The target was a 4Fe-4S dicluster domain-containing protein from Eubacteriales, with this sequence: MKLISPDTTKCVKCYACTEVCPMKVIGISASGFPEPKSYAYRLCINCGYCVDICVFDALHHKVRKQRSSDPGAAIRRYEEMKKKRKSEQEIK

Its binding site combined a loop from Thr8 to Cys14, a hydrophobic patch at Ile53, Val55 and Phe56, and helical residues between Pro71 and Glu79, along with Ala16, Glu19, Ser31 and Phe33.

The binder was an antibody Fv, numbered sequentially along each chain, and it began as: VH: QVQLVQSGAEVKKPGSSVKVSCKASGGTFKEYVYHWVRQAPGQGLEWIGRIVIFTDNENYNQKFKGRATITADKSTSTAYMELSSLRSEDTAVYYCARGTMKPPPSLDYWGQGTLVTVSS VL: QIQLTQSPSSLSASVGDRVTITCSASSSVKLIYWYQQKPGKAPKAWIYYTSNLESGVPSRFSGSGSGTDYTLTISSLQPEDFATYYCQQSYGSTYTFGGGTKVEIK

Structure prediction before any mutation:
């Protein structure tokens, strides 16, 4: 069983789930869908941010089966994580 | 109740650009995906591309890559589609469309369409 | 890019007839969507996930298929079913429409 698995009929490849992950353990497969990186099983903190941000209900997490945040809160969290990454890139 | 209101008809010369707007009301704009679909007179539907609002993630039909640009203004709840280097075969009705709040990502809310005529 | 071919391109049928429209994909797809469009109007979502009717769609409509071959069927054609029907696939992030099938009522 994979830690992260997309429903390929629902996923629109927007990559919000990879952007919101605080541990950066969600990568992109050869076919362009989100997938766990090889080290994801050790580093995932089971926060569910990836499931929470997927407004398409396309992402399955082995531990976090259902969304636990309202869509507005999840989007605010995503926007904050995106800002943080921009700042880190500009410094480097 | 969701309504999508598009900008008015346009007449353009070959080689120019057009920018069509789509104002959304009756929902939370950031939570959705907006698509652009065109229909030439007497012809079928042709998907141009889409934008996921809260990510600004864009994807395009390869036919339109390099010519189409889809954007959104979150403060006005308005999506835009710009098509450059216009040709006579770009004459069509341009629709914006939104998926439902529930999956699946079907296109069940459509704007009224914007006729763009490209003539010399 | 997956291409969708609809047939026939148009048909004429009487009220009460059973009508079948086909949609063939250039490669295997998992799901097909259908849209109804009347003249001068934007399309309406009609069938999703191959066989599920959108809200308000009459039960005389049905969808089926798998792999490359899909159908929309109207079991007993009614005057309000005069329209053009489009199939669509959305595998991954790319949308493709079929060429449409125009249904005319005699």
């Amino acid at each position: 069983m994979k830690l992260i698995s997309p429903d390929t009929t629902k996923c629109v490849k927007c990559y919000a789930c990879t952007e919101v992950c605080p541990m950066k353990v969600i990568g992109i497969s050869a076919s362009g869908f989100p997938e766990p990186k090889s080290y994801a099983y050790r580093l995932c903190i089971n926060c569910g941010y990836c499931v929470d941000i997927c407004v398409f209900d396309a992402l399955h997490h082995k531990v976090r089966k259902q969304r636990s945040s309202d869509p507005g809160a999840a989007i605010r969290r995503y926007e904050e994580m995106k800002k943080k990454r921009k700042s880190e890139q500009e410094i480097k | 109740q969701v309504q999508l209101v598009q900008s008015g008809a346009e007449v353009k010369k070959p080689g120019s650009s057009v920018k069509v707007s789509c104002k959304a009301s009756g929902g939370t704009f950031k939570e959705y995906v907006y698509h652009w679909v065109r229909q030439a007179p007497g012809q079928g539907l042709e998907w141009i591309g889409r934008i996921v609002i809260f990510t600004d993630n864009e994807n395009y039909n390869q036919k339109f890559k390099g010519r189409a640009t889809i954007t959104a203004d979150k403060s006005t709840s308005t999506a835009y589609m710009e098509l450059s280097s216009l040709r006579s075969e770009d004459t069509a009705v341009y629709y914006c469309a939104r998926g439902t709040m529930k999956p699946p990502p079907s296109l069940d809310y459509w704007g009224q369409g914007t006729l763009v005529t490209v003539s010399s | 890019q997956i291409q969708l071919t609809q047939s026939p391109s148009s048909l004429s049928a009487s009220v009460g007839d059973r009508v079948t429209i086909t949609c063939s994909a250039s490669s295997s797809v998992k799901l097909i969507y259908w849209y109804q469009q009347k003249p001068g109007k934007a399309p309406k979502a009609w069938i999703y996930y191959t066989s599920n009717l959108e809200s308000g769609v009459p039960s005389r409509f049905s969808g089926s298929g798998s792999g490359t071959d899909y159908t929309l069927t109207i079991s007993s054609l009614q005057p309000e079913d005069f329209a053009t029907y489009y199939c669509q696939q959305s595998y991954g992030s790319t949308y493709t429409f079929g060429g449409g099938t125009k249904v005319e009522i005699k």

Every effect came from comparing predicted interfaces, so structures and outcomes alike were computed rather than measured. Each variant was made from the best design so far, the parent sequence.

With VL lysine 30 to serine, predicted binding worsened. Neither this variant nor the starting design could be placed reliably on the target, so contacts could not explain the cost of removing that long, charged side chain.

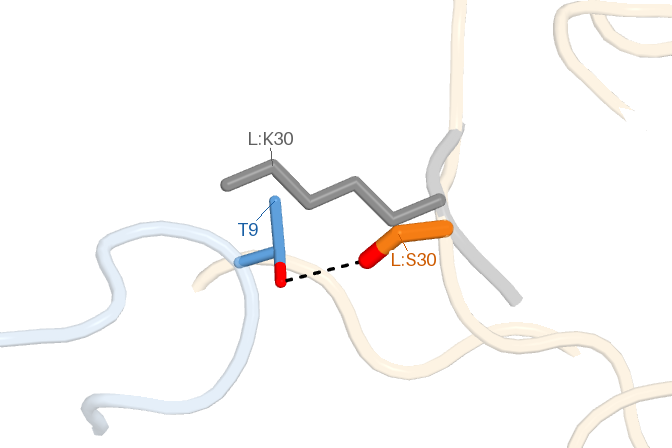
VL lysine 30 to serine is overlaid near target Thr9, with the old side chain gray, the new orange and the target blue. Here and below, any dashes link polar atoms that lie close in one sampled model; only those that persist from model to model count as bonds in the text.

After VH arginine 50 to glutamate and asparagine 57 to serine, the modelled interface was plausibly less stable. The pair reversed a charge and shortened a polar side chain in CDR-H2, but the pose remained uncertain and neither mutation could be blamed alone.

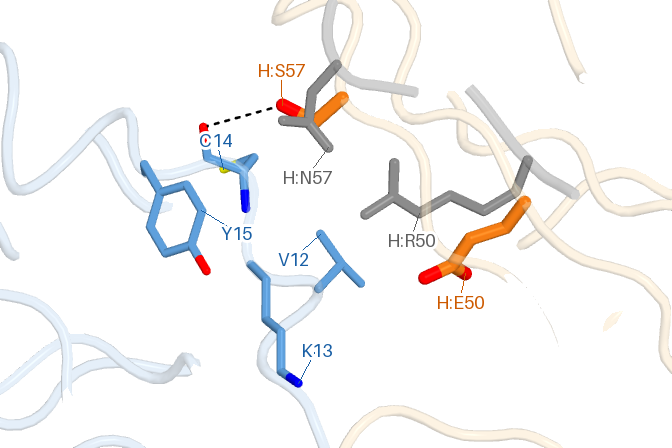
VH arginine 50 to glutamate and asparagine 57 to serine appear with target Val12 through Tyr15.

VL leucine 31 to asparagine likely made a looser binder, by prediction. A hydrophobic CDR-L1 side chain became polar, with no dependable pose to show why that mattered. The starting design remained the parent sequence.

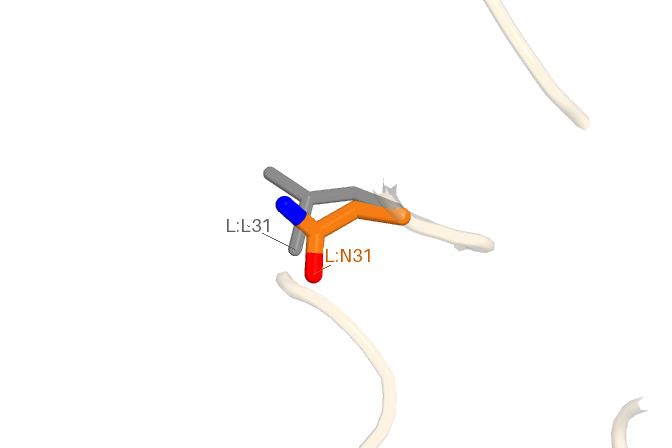
VL leucine 31 to asparagine is overlaid, with no target residue near enough to draw.

VH methionine 101 to lysine, within CDR-H3, strongly favored predicted binding. The antibody now had a credible pose, although the lysine only grazed target Val55, Phe56 and Pro71. Such faint contacts did not explain so large a gain. The mutation was carried forward.

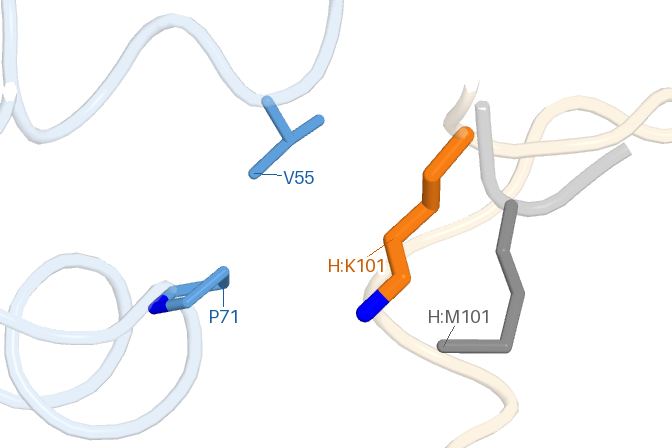
VH methionine 101 to lysine appears with target Val55 and Pro71.

For the variant with VH lysine 30 to tyrosine and arginine 50 to glutamine, computed affinity declined sharply. In the parent sequence, the lysine formed a salt bridge with target Glu79, and the arginine hydrogen-bonded to the backbone of target Val12. Without them the pose became uncertain again, suggesting that one or both helped anchor it.

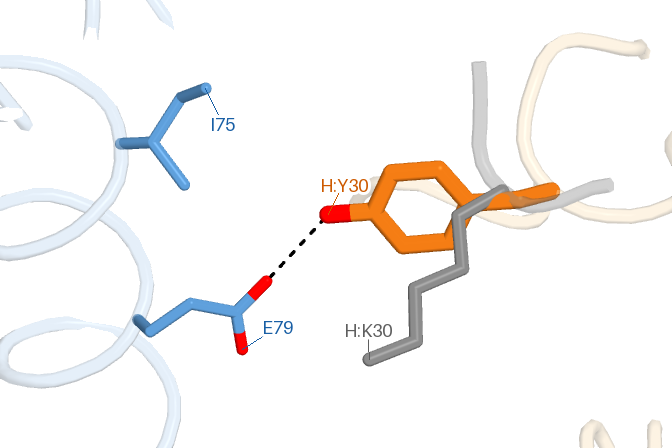
VH lysine 30 to tyrosine appears with target Ile75 and Glu79.

What VH proline 103 to serine did, basically, was boost predicted binding. The proline had rested against target Lys10, whereas serine found no lasting partner. Elsewhere, some packing was lost, but VH Val33 and Val52 settled against target Val12, and VH Arg50 bonded to the backbone of target Lys13. Perhaps a more flexible CDR-H3 let the other loops fit better. The serine was kept.

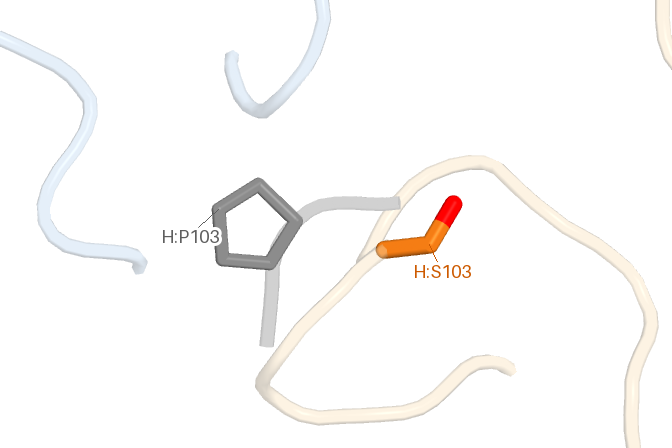
VH proline 103 to serine is overlaid, with no target residue within drawing range.

With VH threonine 55 to asparagine and proline 105 to asparagine, modelled binding improved. The threonine had leaned on target Cys14 and Tyr78; its replacement kept the Tyr78 contact and hydrogen-bonded to target Glu19 and the Cys14 backbone. At VH 105, packing against target Thr9, Lys10 and Val12 gave way to hydrogen bonds with the backbone of Thr9 and Cys11. Amides both donate and accept hydrogen bonds, which suits exposed loop backbone. Both mutations were kept, though neither could take sole credit.

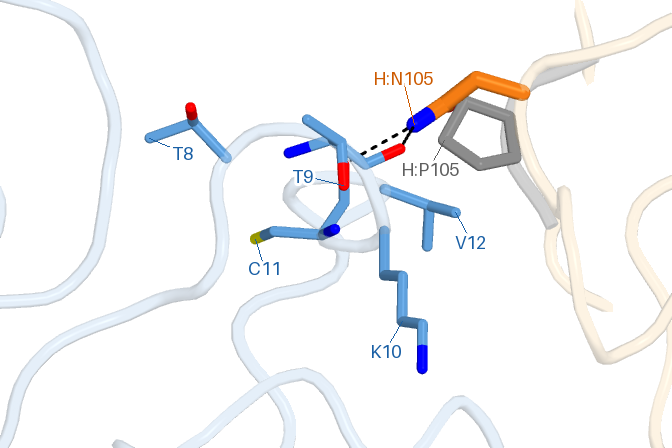
VH proline 105 to asparagine appears with target Thr8 through Val12.

After VH tyrosine 32 to phenylalanine, the predicted interface was plausibly as stable as before. Either ring merely brushed target Phe56, so the hydroxyl seemed dispensable. The parent sequence stayed unchanged.

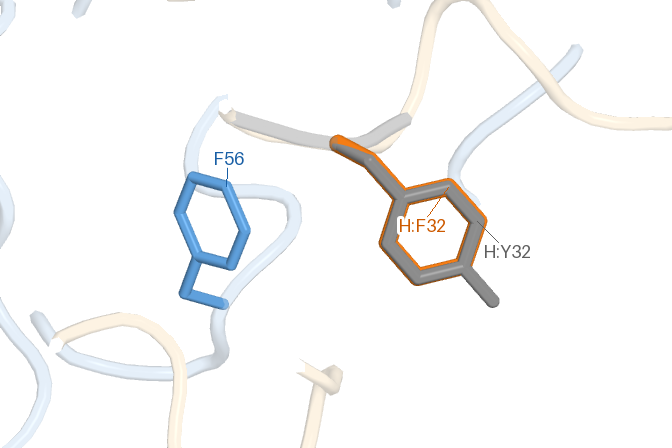
VH tyrosine 32 to phenylalanine appears with target Phe56.

VH asparagine 105 to leucine was predicted to make the binder neither tighter nor looser. Leucine gave up the backbone bonds to target Thr9 and Cys11 and lay against Thr9 and Val12, while VH Val52 picked up target Phe56. Packing apparently compensated for hydrogen bonding, and the asparagine stayed.

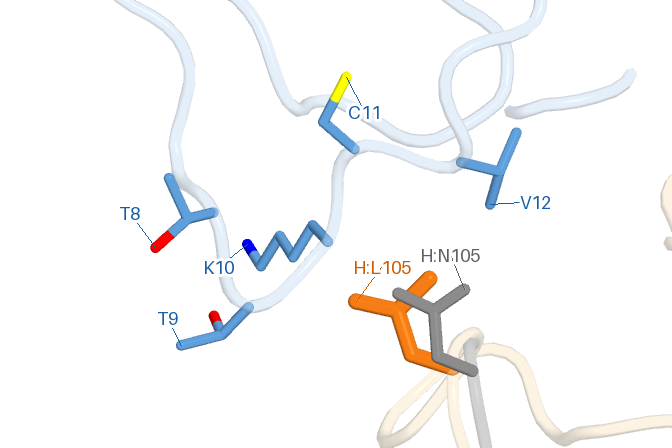
VH asparagine 105 to leucine appears with target Thr8 through Val12.

VH phenylalanine 54 to proline, within CDR-H2, strongly disfavored computed binding. The aromatic ring had nestled among target Cys14, Ala16, Ile53, Val55, Ile75 and Tyr78, whereas proline only skimmed target Lys82. The VH Lys30 salt bridge and the VH Asn55 bond to target Cys14 also disappeared. Proline probably left a hydrophobic hollow unfilled, and may have distorted the loop.

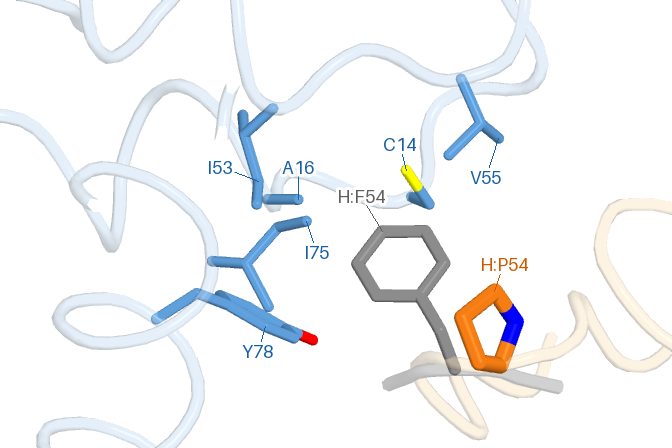
VH phenylalanine 54 to proline appears with target Cys14, Ala16, Ile53, Val55, Ile75 and Tyr78.

For the VL tyrosine 95 to phenylalanine variant, expected affinity held steady. Neither residue made persistent contact from this CDR-L3 position, which probably left the hydroxyl little to contribute. VH Pro104 gained packing against target Val12, but the mutation was not kept.

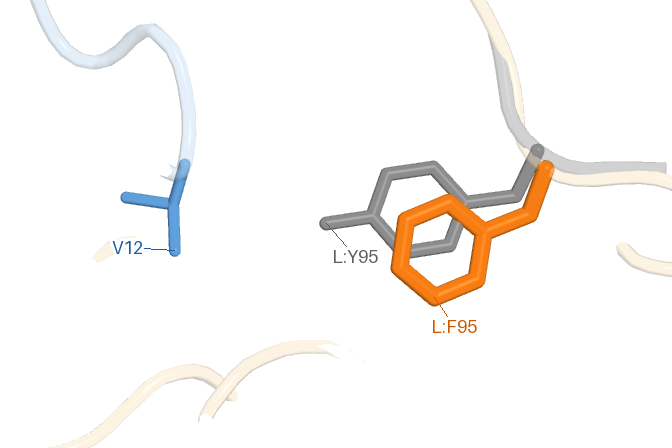
VL tyrosine 95 to phenylalanine appears with target Val12.

What VL tyrosine 49 to threonine did, basically, was leave predicted binding as it was. This CDR-L2 position lost its contact with target Thr9, while VH Pro104 met target Val12. The ring's contribution seemed small or replaceable, and the parent sequence stood.

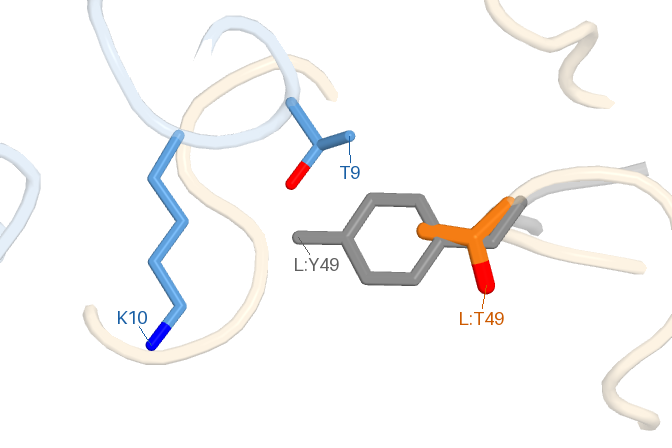
VL tyrosine 49 to threonine appears with target Thr9 and Lys10.

With VH glutamate 31 to aspartate, computed binding worsened. Glutamate had lightly touched target Val55, Phe56, Pro71, Gly72 and Ile75; aspartate grazed only Phe56. Next door, VH Lys30 lost target Ile75 and Glu79, and VH Phe54 slipped off target Cys14. Since the charge was unchanged, the shorter side chain may have shifted CDR-H1, at a cost that new contacts elsewhere did not repay.

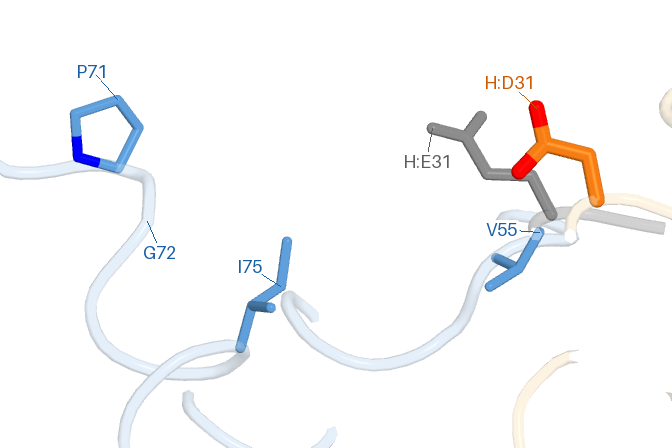
VH glutamate 31 to aspartate appears with target Val55, Pro71, Gly72 and Ile75.

After VH valine 33 to glutamine and phenylalanine 54 to proline, the modelled interface was plausibly far less stable. Glutamine kept valine's contact with target Val12 but lost Phe56, and proline retained only target Val55 from the ring's partners. A new salt bridge from VH Asp56 to target Lys82 brought no rescue. The proline had been very costly alone, so glutamine's own effect remained unclear.

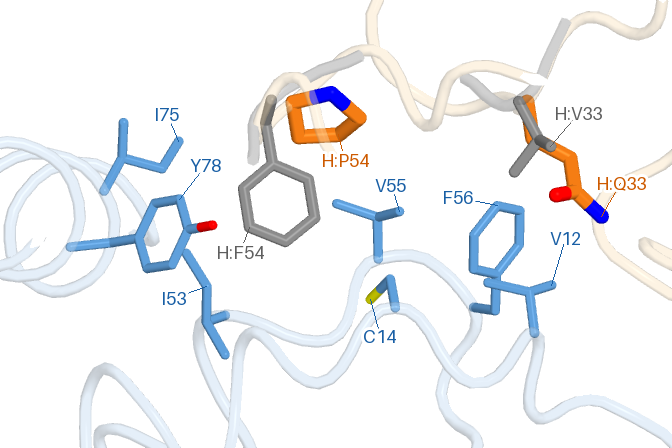
VH valine 33 to glutamine and phenylalanine 54 to proline appear with target residues including Val12, Val55 and Phe56.

VH asparagine 57 to tryptophan likely made a much looser binder than the parent sequence, by prediction. Tryptophan lay against target Cys14 and Tyr15 but lacked asparagine's hydrogen bond to the Cys14 backbone. VH Lys30 lost its salt bridge, and VH Phe54 its contact with target Cys14. The bulky ring seemed to disturb the surrounding fit.

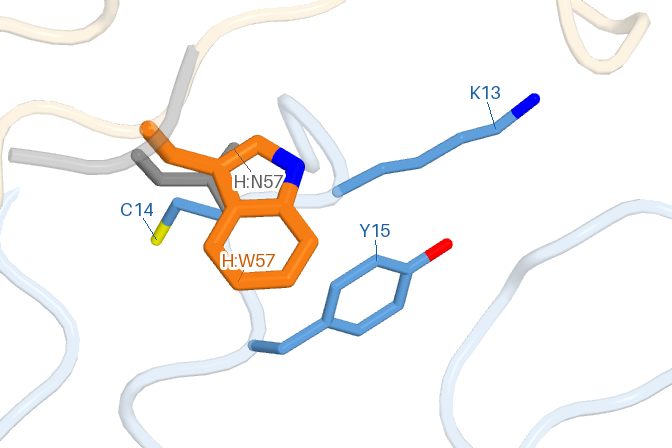
VH asparagine 57 to tryptophan appears with target Lys13, Cys14 and Tyr15.

Together, VH asparagine 57 to histidine and proline 104 to arginine strongly disfavored predicted binding. Histidine still touched target Cys14, but the backbone hydrogen bond moved from there to Val12. Proline had sat against target Lys10 and Phe56, whereas arginine held no stable contact, perhaps being repelled by that lysine. Either mutation could have caused the decline.

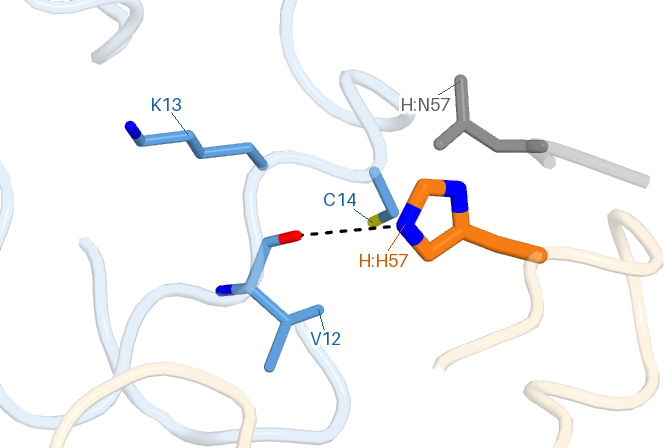
VH asparagine 57 to histidine appears with target Val12, Lys13 and Cys14.

The best design overall carried VH threonine 55 to asparagine, methionine 101 to lysine, proline 103 to serine and proline 105 to asparagine, with VL unchanged. Its interface was confidently modelled, and it was predicted to bind far better than the start. Its sequence was: VH: QVQLVQSGAEVKKPGSSVKVSCKASGGTFKEYVYHWVRQAPGQGLEWIGRIVIFNDNENYNQKFKGRATITADKSTSTAYMELSSLRSEDTAVYYCARGTKKSPNSLDYWGQGTLVTVSS VL: QIQLTQSPSSLSASVGDRVTITCSASSSVKLIYWYQQKPGKAPKAWIYYTSNLESGVPSRFSGSGSGTDYTLTISSLQPEDFATYYCQQSYGSTYTFGGGTKVEIK

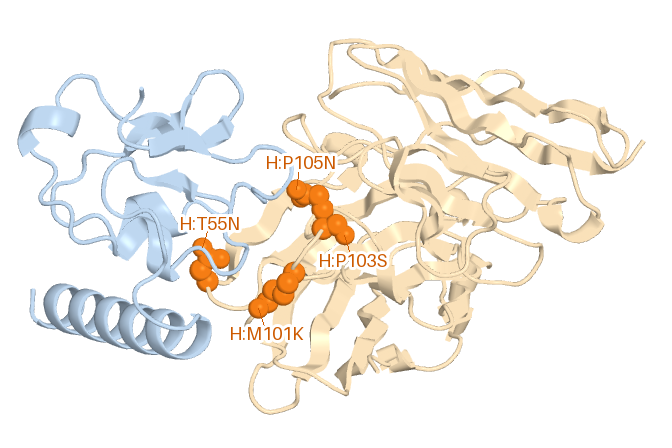
The final complex shows the target in pale blue, the binder in pale orange and the mutated side chains as orange spheres.

So what did this target want? The predictions favored an interface led by CDR-H2, with aromatic VH Phe54 against the target's hydrophobic surface, and VH Arg50, Asn55 and Asn57 hydrogen-bonding to the backbone of target Val12 and Cys14. Around that core, they favored a positive VH Lys30 facing target Glu79, and compact, nonpolar VH Val33 and Pro104 against target Phe56, although those three positions were only changed in paired mutations.

In CDR-H3, the predictions preferred lysine at 101 and serine at 103 despite little direct contact, and accepted either asparagine or leucine at 105. VL Leu31, Tyr91 and Gly92 added contacts along the target's Thr8 to Cys14 loop, while VH 32, VL 49 and VL 95 tolerated the substitutions tried. The changes to avoid, by prediction, were proline at VH 54, a bulky ring at VH 57, a shorter acid at VH 31, removal of both positive charges at VH 30 and 50, and, less certainly, asparagine at VL 31.